# Reading an antibody interface on a DUF3658 protein

A lone tryptophan, the only one in the target sequence, sits on a loop at a site where hydrophobic side chains mix with acidic and basic ones. The target is a DUF3658 domain-containing protein from Bradyrhizobium, and the binder is an antibody Fv. Nothing here is measured by experiment: structures and binding effects alike are computed predictions.

Target sequence: MLSILDGIMFPMHSLLTVGGKMSPELVDQTILASCKPQFLKVIRIIGDVDRVMNGTKVDFIADRIKALVKAGRLEAAGNLNRWEASEIRLTGK

Starting Fv: VH: QVQLKQSGPGLVAPSQSLSITCTVSGFSFRLHDFSWVRQPPGKGLEWLGVIKVDGSTSYNSALKSRLTISKDNSKSQVFLKMNSLQSEDTARYYCASFNVTRLFVSYWGQGTSVTVSA VL: DVLMTQSPLSLPVSLGDQASISCRSSQSLLDDDGNSLLEWYLQKPGQSPKLLIYKGSNRASGVPNRFSGSGSGTDFTLKISRVEAEDLGVYYCFQMRYGPYTFGGGTKLEIK

Computed backbone of the complex, before any changes:
């Protein structure tokens, strides 16, 4: 499957290979693009990011979600240390 | 490369316990539910139980008193323990995964042949 | 528990024939989104089962288009438009709507 980041089609392996160092900013943007104003399960958001950025560690994605909640970009329901049972949404704009 | 590699004993004495380990590589372990399925010789598939991404479990109604499924996220391993084995528990035991975010993806281990000798 | 009934139990065919396998559930398998949580698996001799169809009608990755699934709710059909030798084995339907999850009894596809 090709990645469609920034409107450019890439093979998912190419992003993984070229991006042997994934930027936190790119992961953050992908997380935010997957979120909605309503609460969604964290596992769904991590799965969406994993599909687009194949090979990114699940724990890294979860850490970025915590950072985005701390920064006020996301709102959490549940304990993000147990993200498998938690939900997030975009903070009201 | 996706692999669900199973290990465990092939021969079990009656009334003993069975322990099988399924070691996973090549995909995001924490995004999957894992089921155990068995198949007696010449017979169909029987679902034994599942451990979900959040650690909750569900078991085959007839077998639940004898089954424990657990996992270790840090080692990417899923475990089956079954107590009080009898001859009718002779079967090939499979671990299987499915991605909770991609319902169309399913992977199976090679199976572990277990014989309960009388 | 949801009872899954497959028919026929054995299906002898000639290569190139169309094959049709039925699966019926004792309860509707529709989820809240209108998906039927019904899967079809093929187990070739000596191999682990492999997913063919998910959500009743969607082909899994790498599955040839001669395989098609249809049906919804309680009644499901798997069709093979032109049977090839590699299609031989036992076909299982599997429901994931209600725990405990359950398989059908299997349908053996074999050459006449």
């Amino acid at each position: 499957m090709l990645s469609i980041l920034d409107g450019i089609m890439f093979p998912m392996h190419s992003l993984l290979t070229v991006g042997g160092k994934m930027s936190p900013e790119l992961v953050d943007q992908t997380i935010l693009a997957s979120c909605k104003p309503q609460f969604l399960k964290v596992i769904r958001i991590i799965g969406d990011v994993d599909r687009v950025m194949n090979g990114t560690k699940v724990d890294f994605i979860a850490d970025r979600i915590k950072a985005l909640v701390k920064a006020g970009r996301l709102e959490a329901a549940g304990n993000l240390n147990r993200w498998e049972a938690s939900e997030i949404r975009l903070t009201g704009k | 490369q996706v692999q669900l590699k199973q290990s465990g004993p092939g021969l079990v004495a009656p009334s003993q316990s069975l322990s099988i380990t399924c070691t996973v590589s090549g995909f995001s372990f924490r995004l999957h539910d894992f089921s155990w399925v068995r198949q007696p010789p010449g017979k169909g598939l029987e679902w034994l139980g599942v451990i979900k991404v959040d650690g909750s479990t569900s078991y085959n109604s007839a077998l639940k008193s004898r089954l424990t499924i657990s996992k270790d996220n840090s080692k990417s391993q899923v475990f089956l323990k079954m107590n009080s084995l009898q001859s009718e528990d002779t079967a090939r035991y499979y671990c299987a995964s499915f991605n909770v975010t991609r319902l169309f993806v399913s992977y199976w281990g090679q199976g572990t042949s277990v014989t309960v000798s009388a | 528990d949801v009872l899954m009934t497959q028919s026929p139990l054995s299906l002898p065919v000639s290569l190139g024939d169309q094959a049709s396998i039925s699966c019926r559930s004792s309860q509707s398998l529709l989820d809240d989104d209108g998906n039927s949580l019904l899967e079809w698996y093929l187990q070739k001799p000596g191999q682990s089962p492999k997913l063919l169809i998910y959500k009743g009608s969607n082909r899994a990755s790498g599955v040839p288009n001669r395989f098609s699934g249809s049906g919804s709710g309680t009644d499901f059909t798997l069709k093979i438009s032109r049977v090839e030798a590699e299609d031989l084995g036992v076909y299982y339907c599997f429901q994931m709507r209600y725990g405990p999850y359950t398989f059908g009894g299997g349908t053996k596809l074999e050459i006449k």

Numbering is sequential along each chain and follows no antibody scheme. Each design is built on the best so far, called the parent, and compared with it.

At the start, the heavy chain supplies the interface. In CDR-H1, heavy R30 lies against target W83 and forms salt bridges with target D59 and E84, while heavy L31 nestles among target I43, I46, D50 and V58. In CDR-H2, heavy D54 touches target E84. In CDR-H3, heavy V100, T101 and R102 run along the target helix that carries I43, G47, D50 and R51.

## CDR-H3 along the helix

The first design is heavy S28->H/V100->Y/T101->I/R102->K, and its predicted affinity is lower. In the parent, heavy S28 grazes target D50 and V58, heavy V100 and T101 rest on target I43, and heavy R102 pairs with target D50. The variant has no reliable pose, so its contacts are unknown. Three enlarged side chains may crowd the interface, but none can be blamed individually.

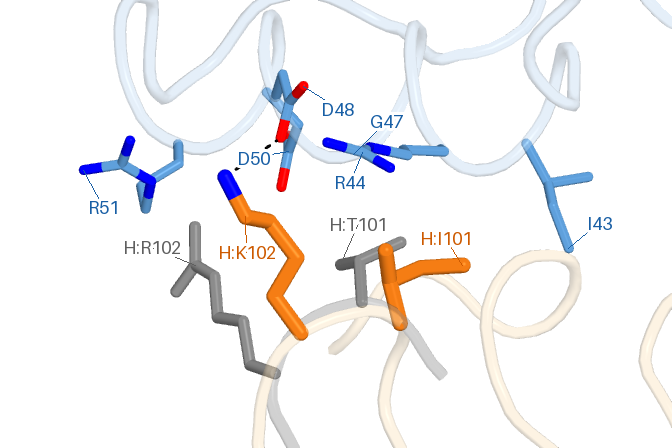
Heavy T101->I/R102->K, with old side chains in gray, new ones in orange, and target residues including I43, G47, D50 and R51 in blue. Only one of the repeated predictions is pictured each time, with dashes for its possible hydrogen bonds; only those that persist from model to model count as bonds in the text.

With heavy R30->D/T101->S/R102->N, computed binding goes down. Both salt-bridging arginines are removed, as is the methyl group of a threonine that lies against target I43 and G47. No dependable arrangement emerges, though an aspartate near target D59 and E84 would plausibly be repelled.

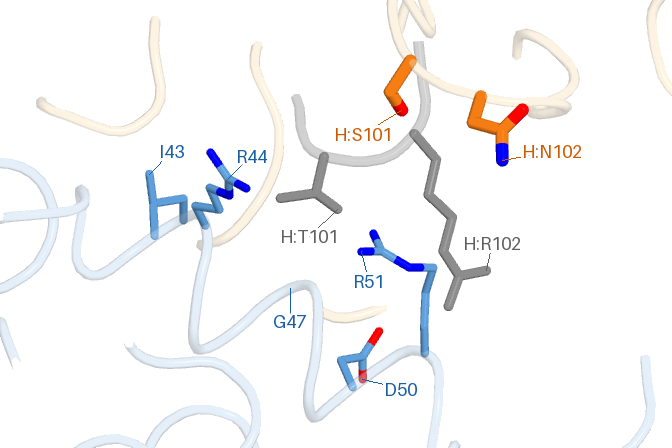
Heavy T101->S/R102->N, laid onto the parent's pose near target I43, G47, D50 and R51.

## CDR-H1 at the tryptophan and its acidic neighbors

Heavy R30->I, made alone, gives lower predicted affinity. Arginine offers both a long stem to lay against target W83 and a polar tip for target D59 and E84. Isoleucine, whose placement is uncertain, is shorter and has nothing to offer a carboxylate.

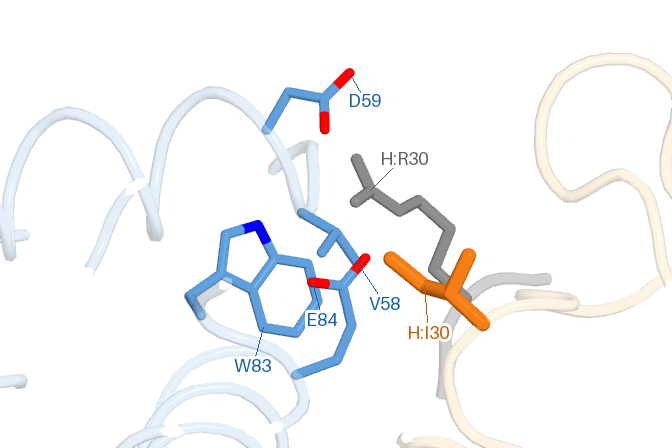
Heavy R30->I beside target V58, D59, W83 and E84.

Next comes heavy R30->Y, for which computed binding falls. An aromatic ring could in principle stack on target W83, but no trustworthy pose supports that idea. The rigid ring may be unable to bring its hydroxyl to the acids that arginine reaches.

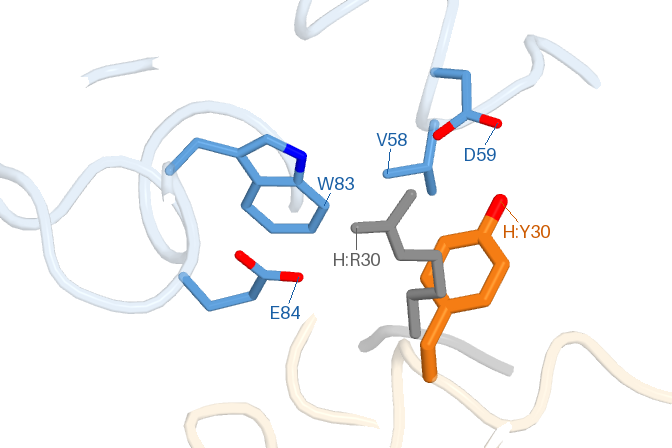
Heavy R30->Y with target V58, D59, W83 and E84.

Predicted affinity is also lower for heavy R30->K. Lysine keeps the positive charge, yet the complex is poorly defined, so charge alone seems insufficient for target D59 and E84. The shape and hydrogen-bonding geometry of the tip probably matter too.

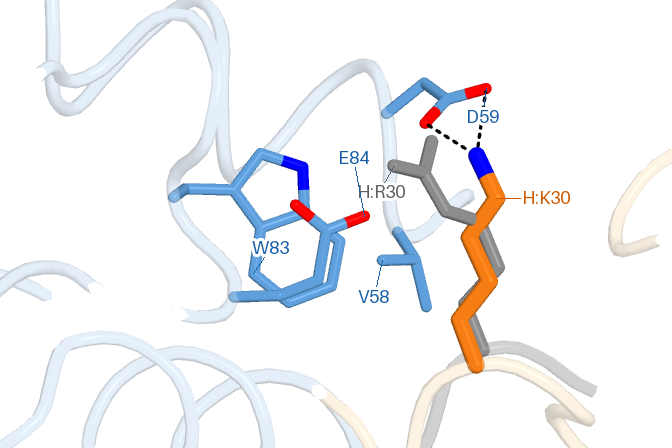
Heavy R30->K near target D59, W83 and E84.

Heavy R30->T sends computed binding down. Threonine can donate a hydrogen bond, but its hydroxyl sits close to the backbone and may fall short of the parent's partners, target D59 and E84. Its contacts cannot be assigned.

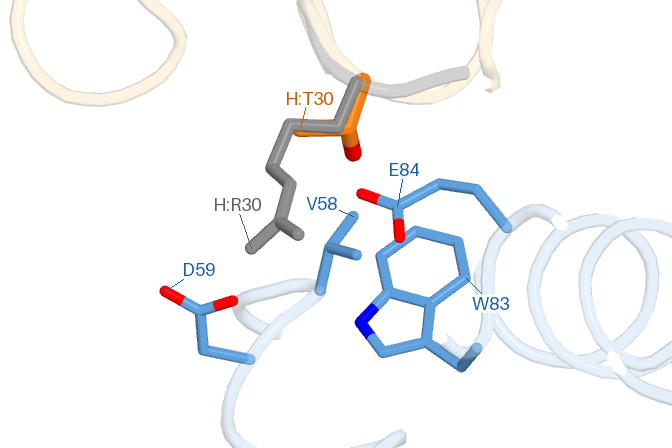
Heavy R30->T, overlaid on the parent's pose beside target V58, D59, W83 and E84.

## CDR-H1 and the hydrophobic patch

For heavy L31->I/D54->Y/V100->I/T101->I, predicted affinity is lower. In the parent, heavy L31, V100 and T101 all converge on target I43, and heavy D54 meets target E84. The variant finds no clear position. Added hydrophobic bulk is evidently no guarantee of a fit, although the responsible substitution is unknown.

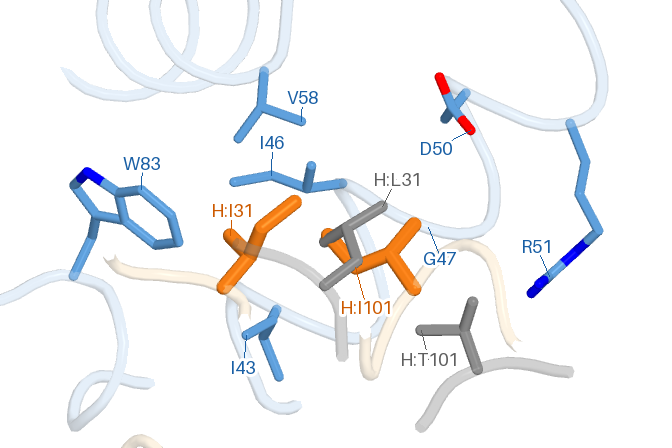
Heavy L31->I/T101->I among target I43, I46, G47, D50 and V58.

Computed binding drops with heavy L31->R/V53->Y/T101->N. Heavy L31 occupies a largely nonpolar patch in the parent, heavy T101 lies on the helix, and heavy V53 only brushes target E84. Burying a charge among target I43, I46 and V58 could be costly, but with three changes and no settled pose, that remains a guess.

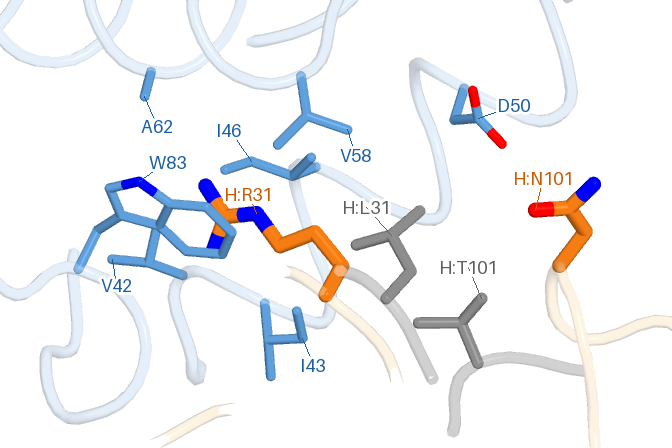
Heavy L31->R/T101->N, placed on the parent's pose near target I43, I46, D50, V58 and W83.

The design heavy S28->G/R30->Y/L31->Y has lower predicted affinity. It gives up the salt bridges to target D59 and E84 and puts a broad ring where leucine fits against target I46 and V58. Glycine may also loosen the loop. The new contacts are unresolved.

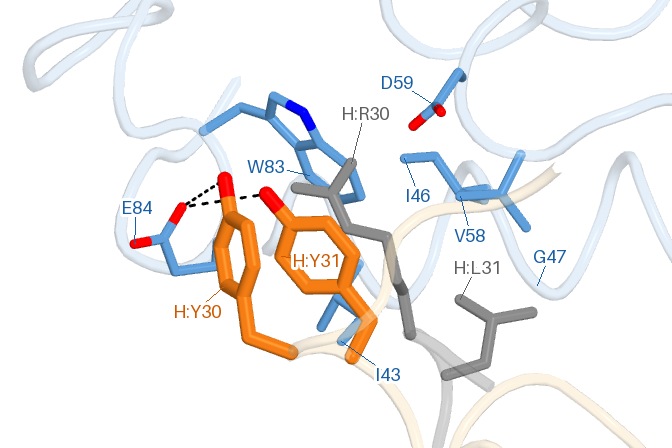
Heavy R30->Y/L31->Y with target I43, I46, V58, D59, W83 and E84.

With heavy R30->L alone, computed binding goes down. Leucine might mimic the arginine stem against target W83, but it cannot bond to target D59 or E84, and no firm pose results. The starting Fv is still the parent.

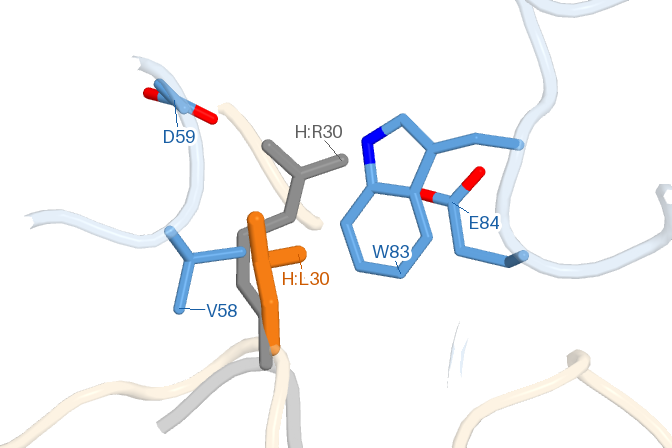
Heavy R30->L next to target V58, D59, W83 and E84.

## Around target D50 and R51

With heavy R102->Q alone, computed binding goes up. The arginine forms a salt bridge with target D50 but also sits close to the positive charge of target R51. Glutamine loses the bridge and stays in contact with R51, which suggests that relief from repulsion outweighs the lost pairing. A salt bridge has to be judged together with its neighbors. This design becomes the parent.

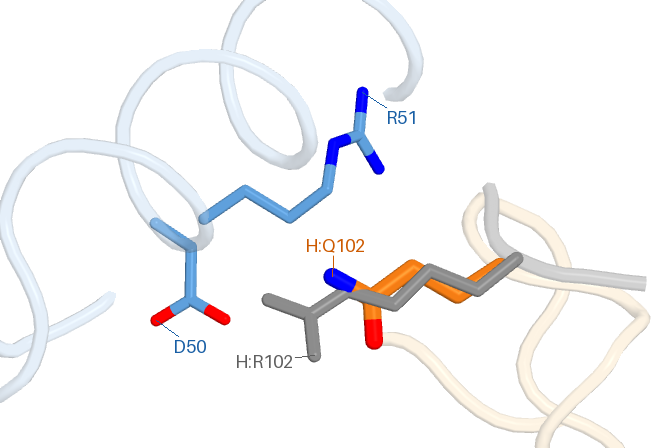
Heavy R102->Q beside target D50 and R51.

Heavy S28->A/R30->L/L31->I makes predicted affinity much lower. In the new parent, heavy S28 hydrogen-bonds to target D50, which an alanine side chain cannot do. The salt bridges of heavy R30 go too, and the branching changes at heavy position 31, beside target I43 and V58. The pose is indeterminate, but the loop plausibly has too few polar groups left for this surface.

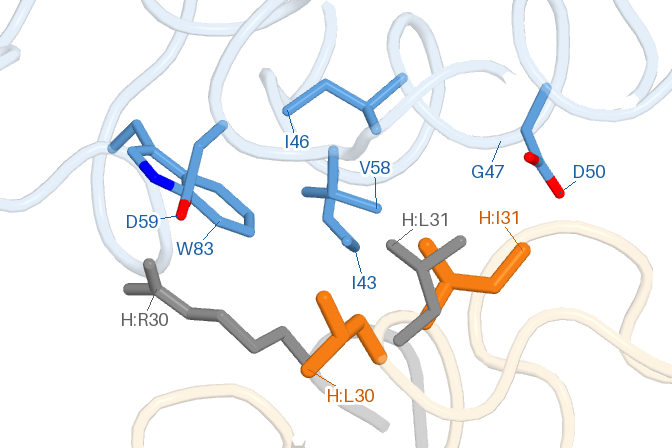
Heavy R30->L/L31->I near target I43, D50, V58, D59 and W83.

Heavy S28->N/R30->Q/V53->F with light S36->N makes predicted affinity much higher. Heavy N28 keeps the hydrogen bond to target D50, adds one to the backbone of target T56, and leans on target V58. Heavy Q30 gives up the salt bridges and the tryptophan contact, instead touching target V58 and hydrogen-bonding to D59. Heavy F53 retains valine's contacts with target I43 and E84 and also reaches W83.

Nearby, heavy L31 regains target I46 and heavy D54 regains target E84. Light position 36 makes no lasting contact before or after. One reading is that arginine's two jobs are now shared, with an amide serving the acid and a ring covering the tryptophan. That could explain why heavy R30 is replaceable here when the single substitutions fare poorly, but glutamine is never tested alone, and the credit belongs to the set. All four substitutions are carried forward.

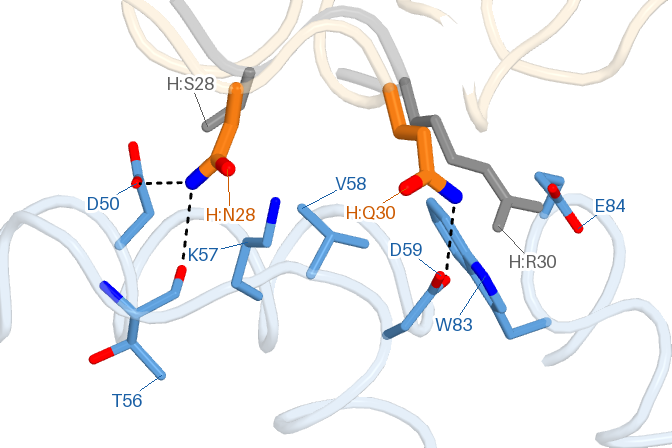
Heavy S28->N/R30->Q with target D50, T56, V58, D59, W83 and E84.

## CDR-H2 and the surrounding loops

Computed binding falls sharply for heavy L31->D/F53->Y/D54->Y. In the parent, heavy L31 touches target I46, D50 and V58, so an aspartate there would face both nonpolar surface and a like charge. The two tyrosines may also crowd target W83 and E84. Without a credible pose, these explanations cannot be separated.

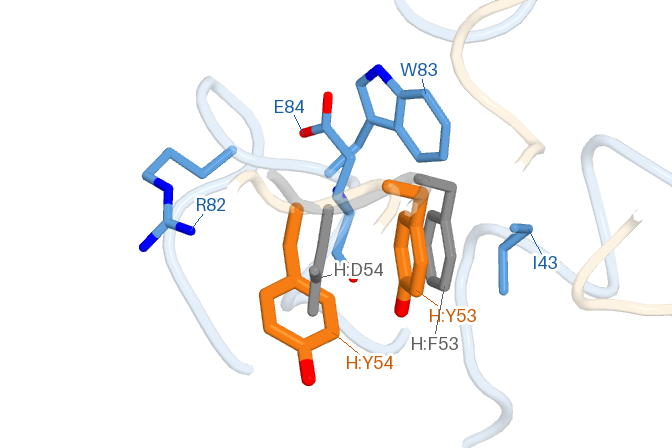
Heavy F53->Y/D54->Y, superposed on the parent's pose by target I43, R82, W83 and E84.

For heavy F98->K/V105->K with light Y98->H, predicted affinity is higher. None of these CDR-H3 and CDR-L3 positions holds a persistent contact with the target, before or after, and heavy T101 loses its contact with target G47. The contacts do not explain the gain. All three substitutions pass into the parent.

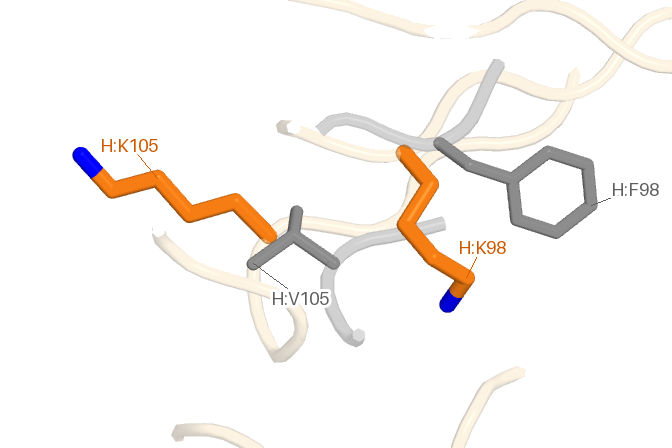
Heavy F98->K/V105->K, with no target residue near enough to be drawn.

Heavy F53->W/D54->W/T101->D/Q102->G brings computed binding far down. The parent's heavy F53 already fits against target I43, W83 and E84, and two adjacent tryptophans may be too much for that space. Glycine removes the side chain resting on target R51, while aspartate adds a charge where heavy T101 only skims the helix. How the variant would sit is unclear.

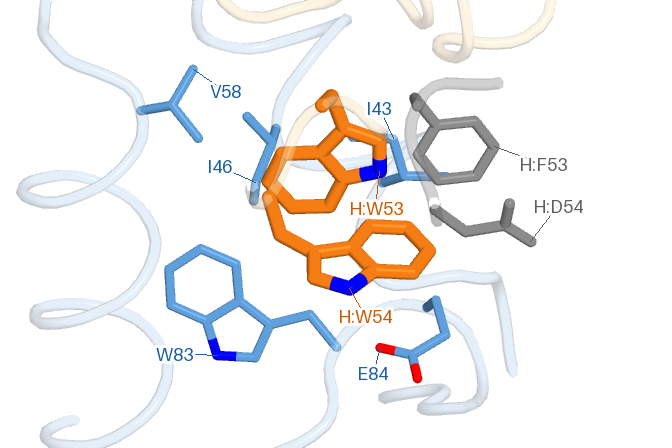
Heavy F53->W/D54->W among target I43, I46, V58, W83 and E84.

When heavy H32->F/F53->V/Q102->G is combined with light D33->Y, predicted affinity is far lower. Heavy H32 and light D33 have no stable target partners in the parent. The other two substitutions remove the ring on target W83 and the amide on target R51. Those losses are plausible causes, though no convincing pose is available and indirect effects remain possible.

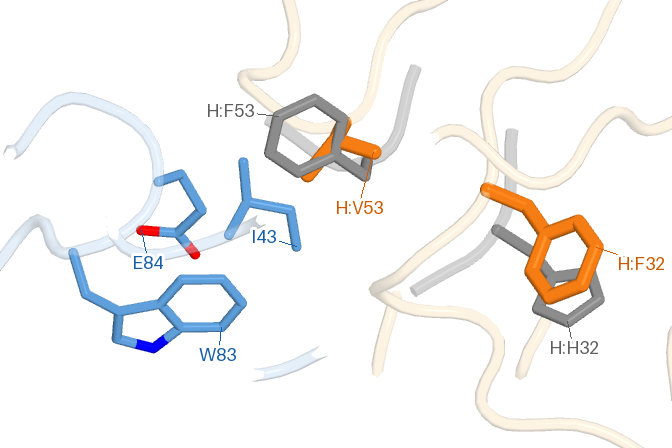
Heavy H32->F/F53->V near target I43, W83 and E84.

## CDR-H1 beside target T56

The single substitution heavy N28->W lowers computed binding greatly. Asparagine's compact amide links target D50 with the backbone of T56 while lying against V58. An indole is much larger and has only one hydrogen-bond donor, so it probably cannot do the same. The variant has no well-defined placement, and the parent stands.

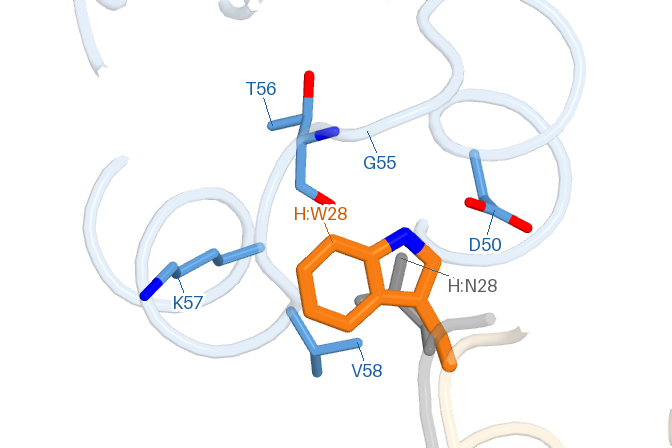
Heavy N28->W beside target D50, G55, T56, K57 and V58.

## The whole interface

The best design overall carries heavy S28->N/R30->Q/V53->F/F98->K/R102->Q/V105->K and light S36->N/Y98->H. Its predicted affinity is much higher than that of the starting Fv, and its interface is modelled with moderate confidence.

Final Fv: VH: QVQLKQSGPGLVAPSQSLSITCTVSGFNFQLHDFSWVRQPPGKGLEWLGVIKFDGSTSYNSALKSRLTISKDNSKSQVFLKMNSLQSEDTARYYCASKNVTQLFKSYWGQGTSVTVSA VL: DVLMTQSPLSLPVSLGDQASISCRSSQSLLDDDGNNLLEWYLQKPGQSPKLLIYKGSNRASGVPNRFSGSGSGTDFTLKISRVEAEDLGVYYCFQMRHGPYTFGGGTKLEIK

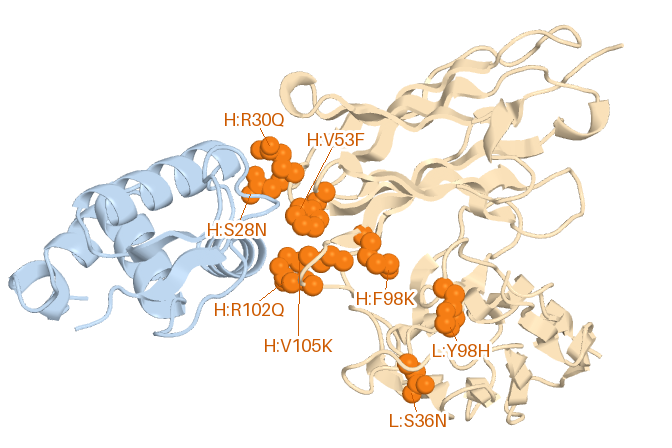
The whole final complex, with the target in pale blue, the binder in pale orange, and side chains that differ from the start as orange spheres.

The predictions favor an interface carried by heavy positions 28, 30, 31, 53, 54 and 102. In CDR-H1, they favor a small amide at heavy 28 to bond with target D50 and the T56 backbone, and leucine at heavy 31 against target I46, D50 and V58, although that leucine is only ever replaced alongside other residues. Heavy 30 suits a long polar side chain: arginine in the starting context, or glutamine in the company of heavy N28 and F53. In the final model, that glutamine rests on target V58 without its earlier hydrogen bond to D59.

Beyond CDR-H1, the favored design has phenylalanine at heavy 53 across target I43, W83 and E84, keeps heavy D54 beside target E84, and sets a neutral glutamine at heavy 102 against target R51. The predictions argue against a bulky ring at heavy 28 and against short or purely hydrophobic residues at heavy 30. On the weaker evidence of combined substitutions, they also disfavor charge at heavy 31, paired large aromatics at heavy 53 and 54, and glycine at heavy 102.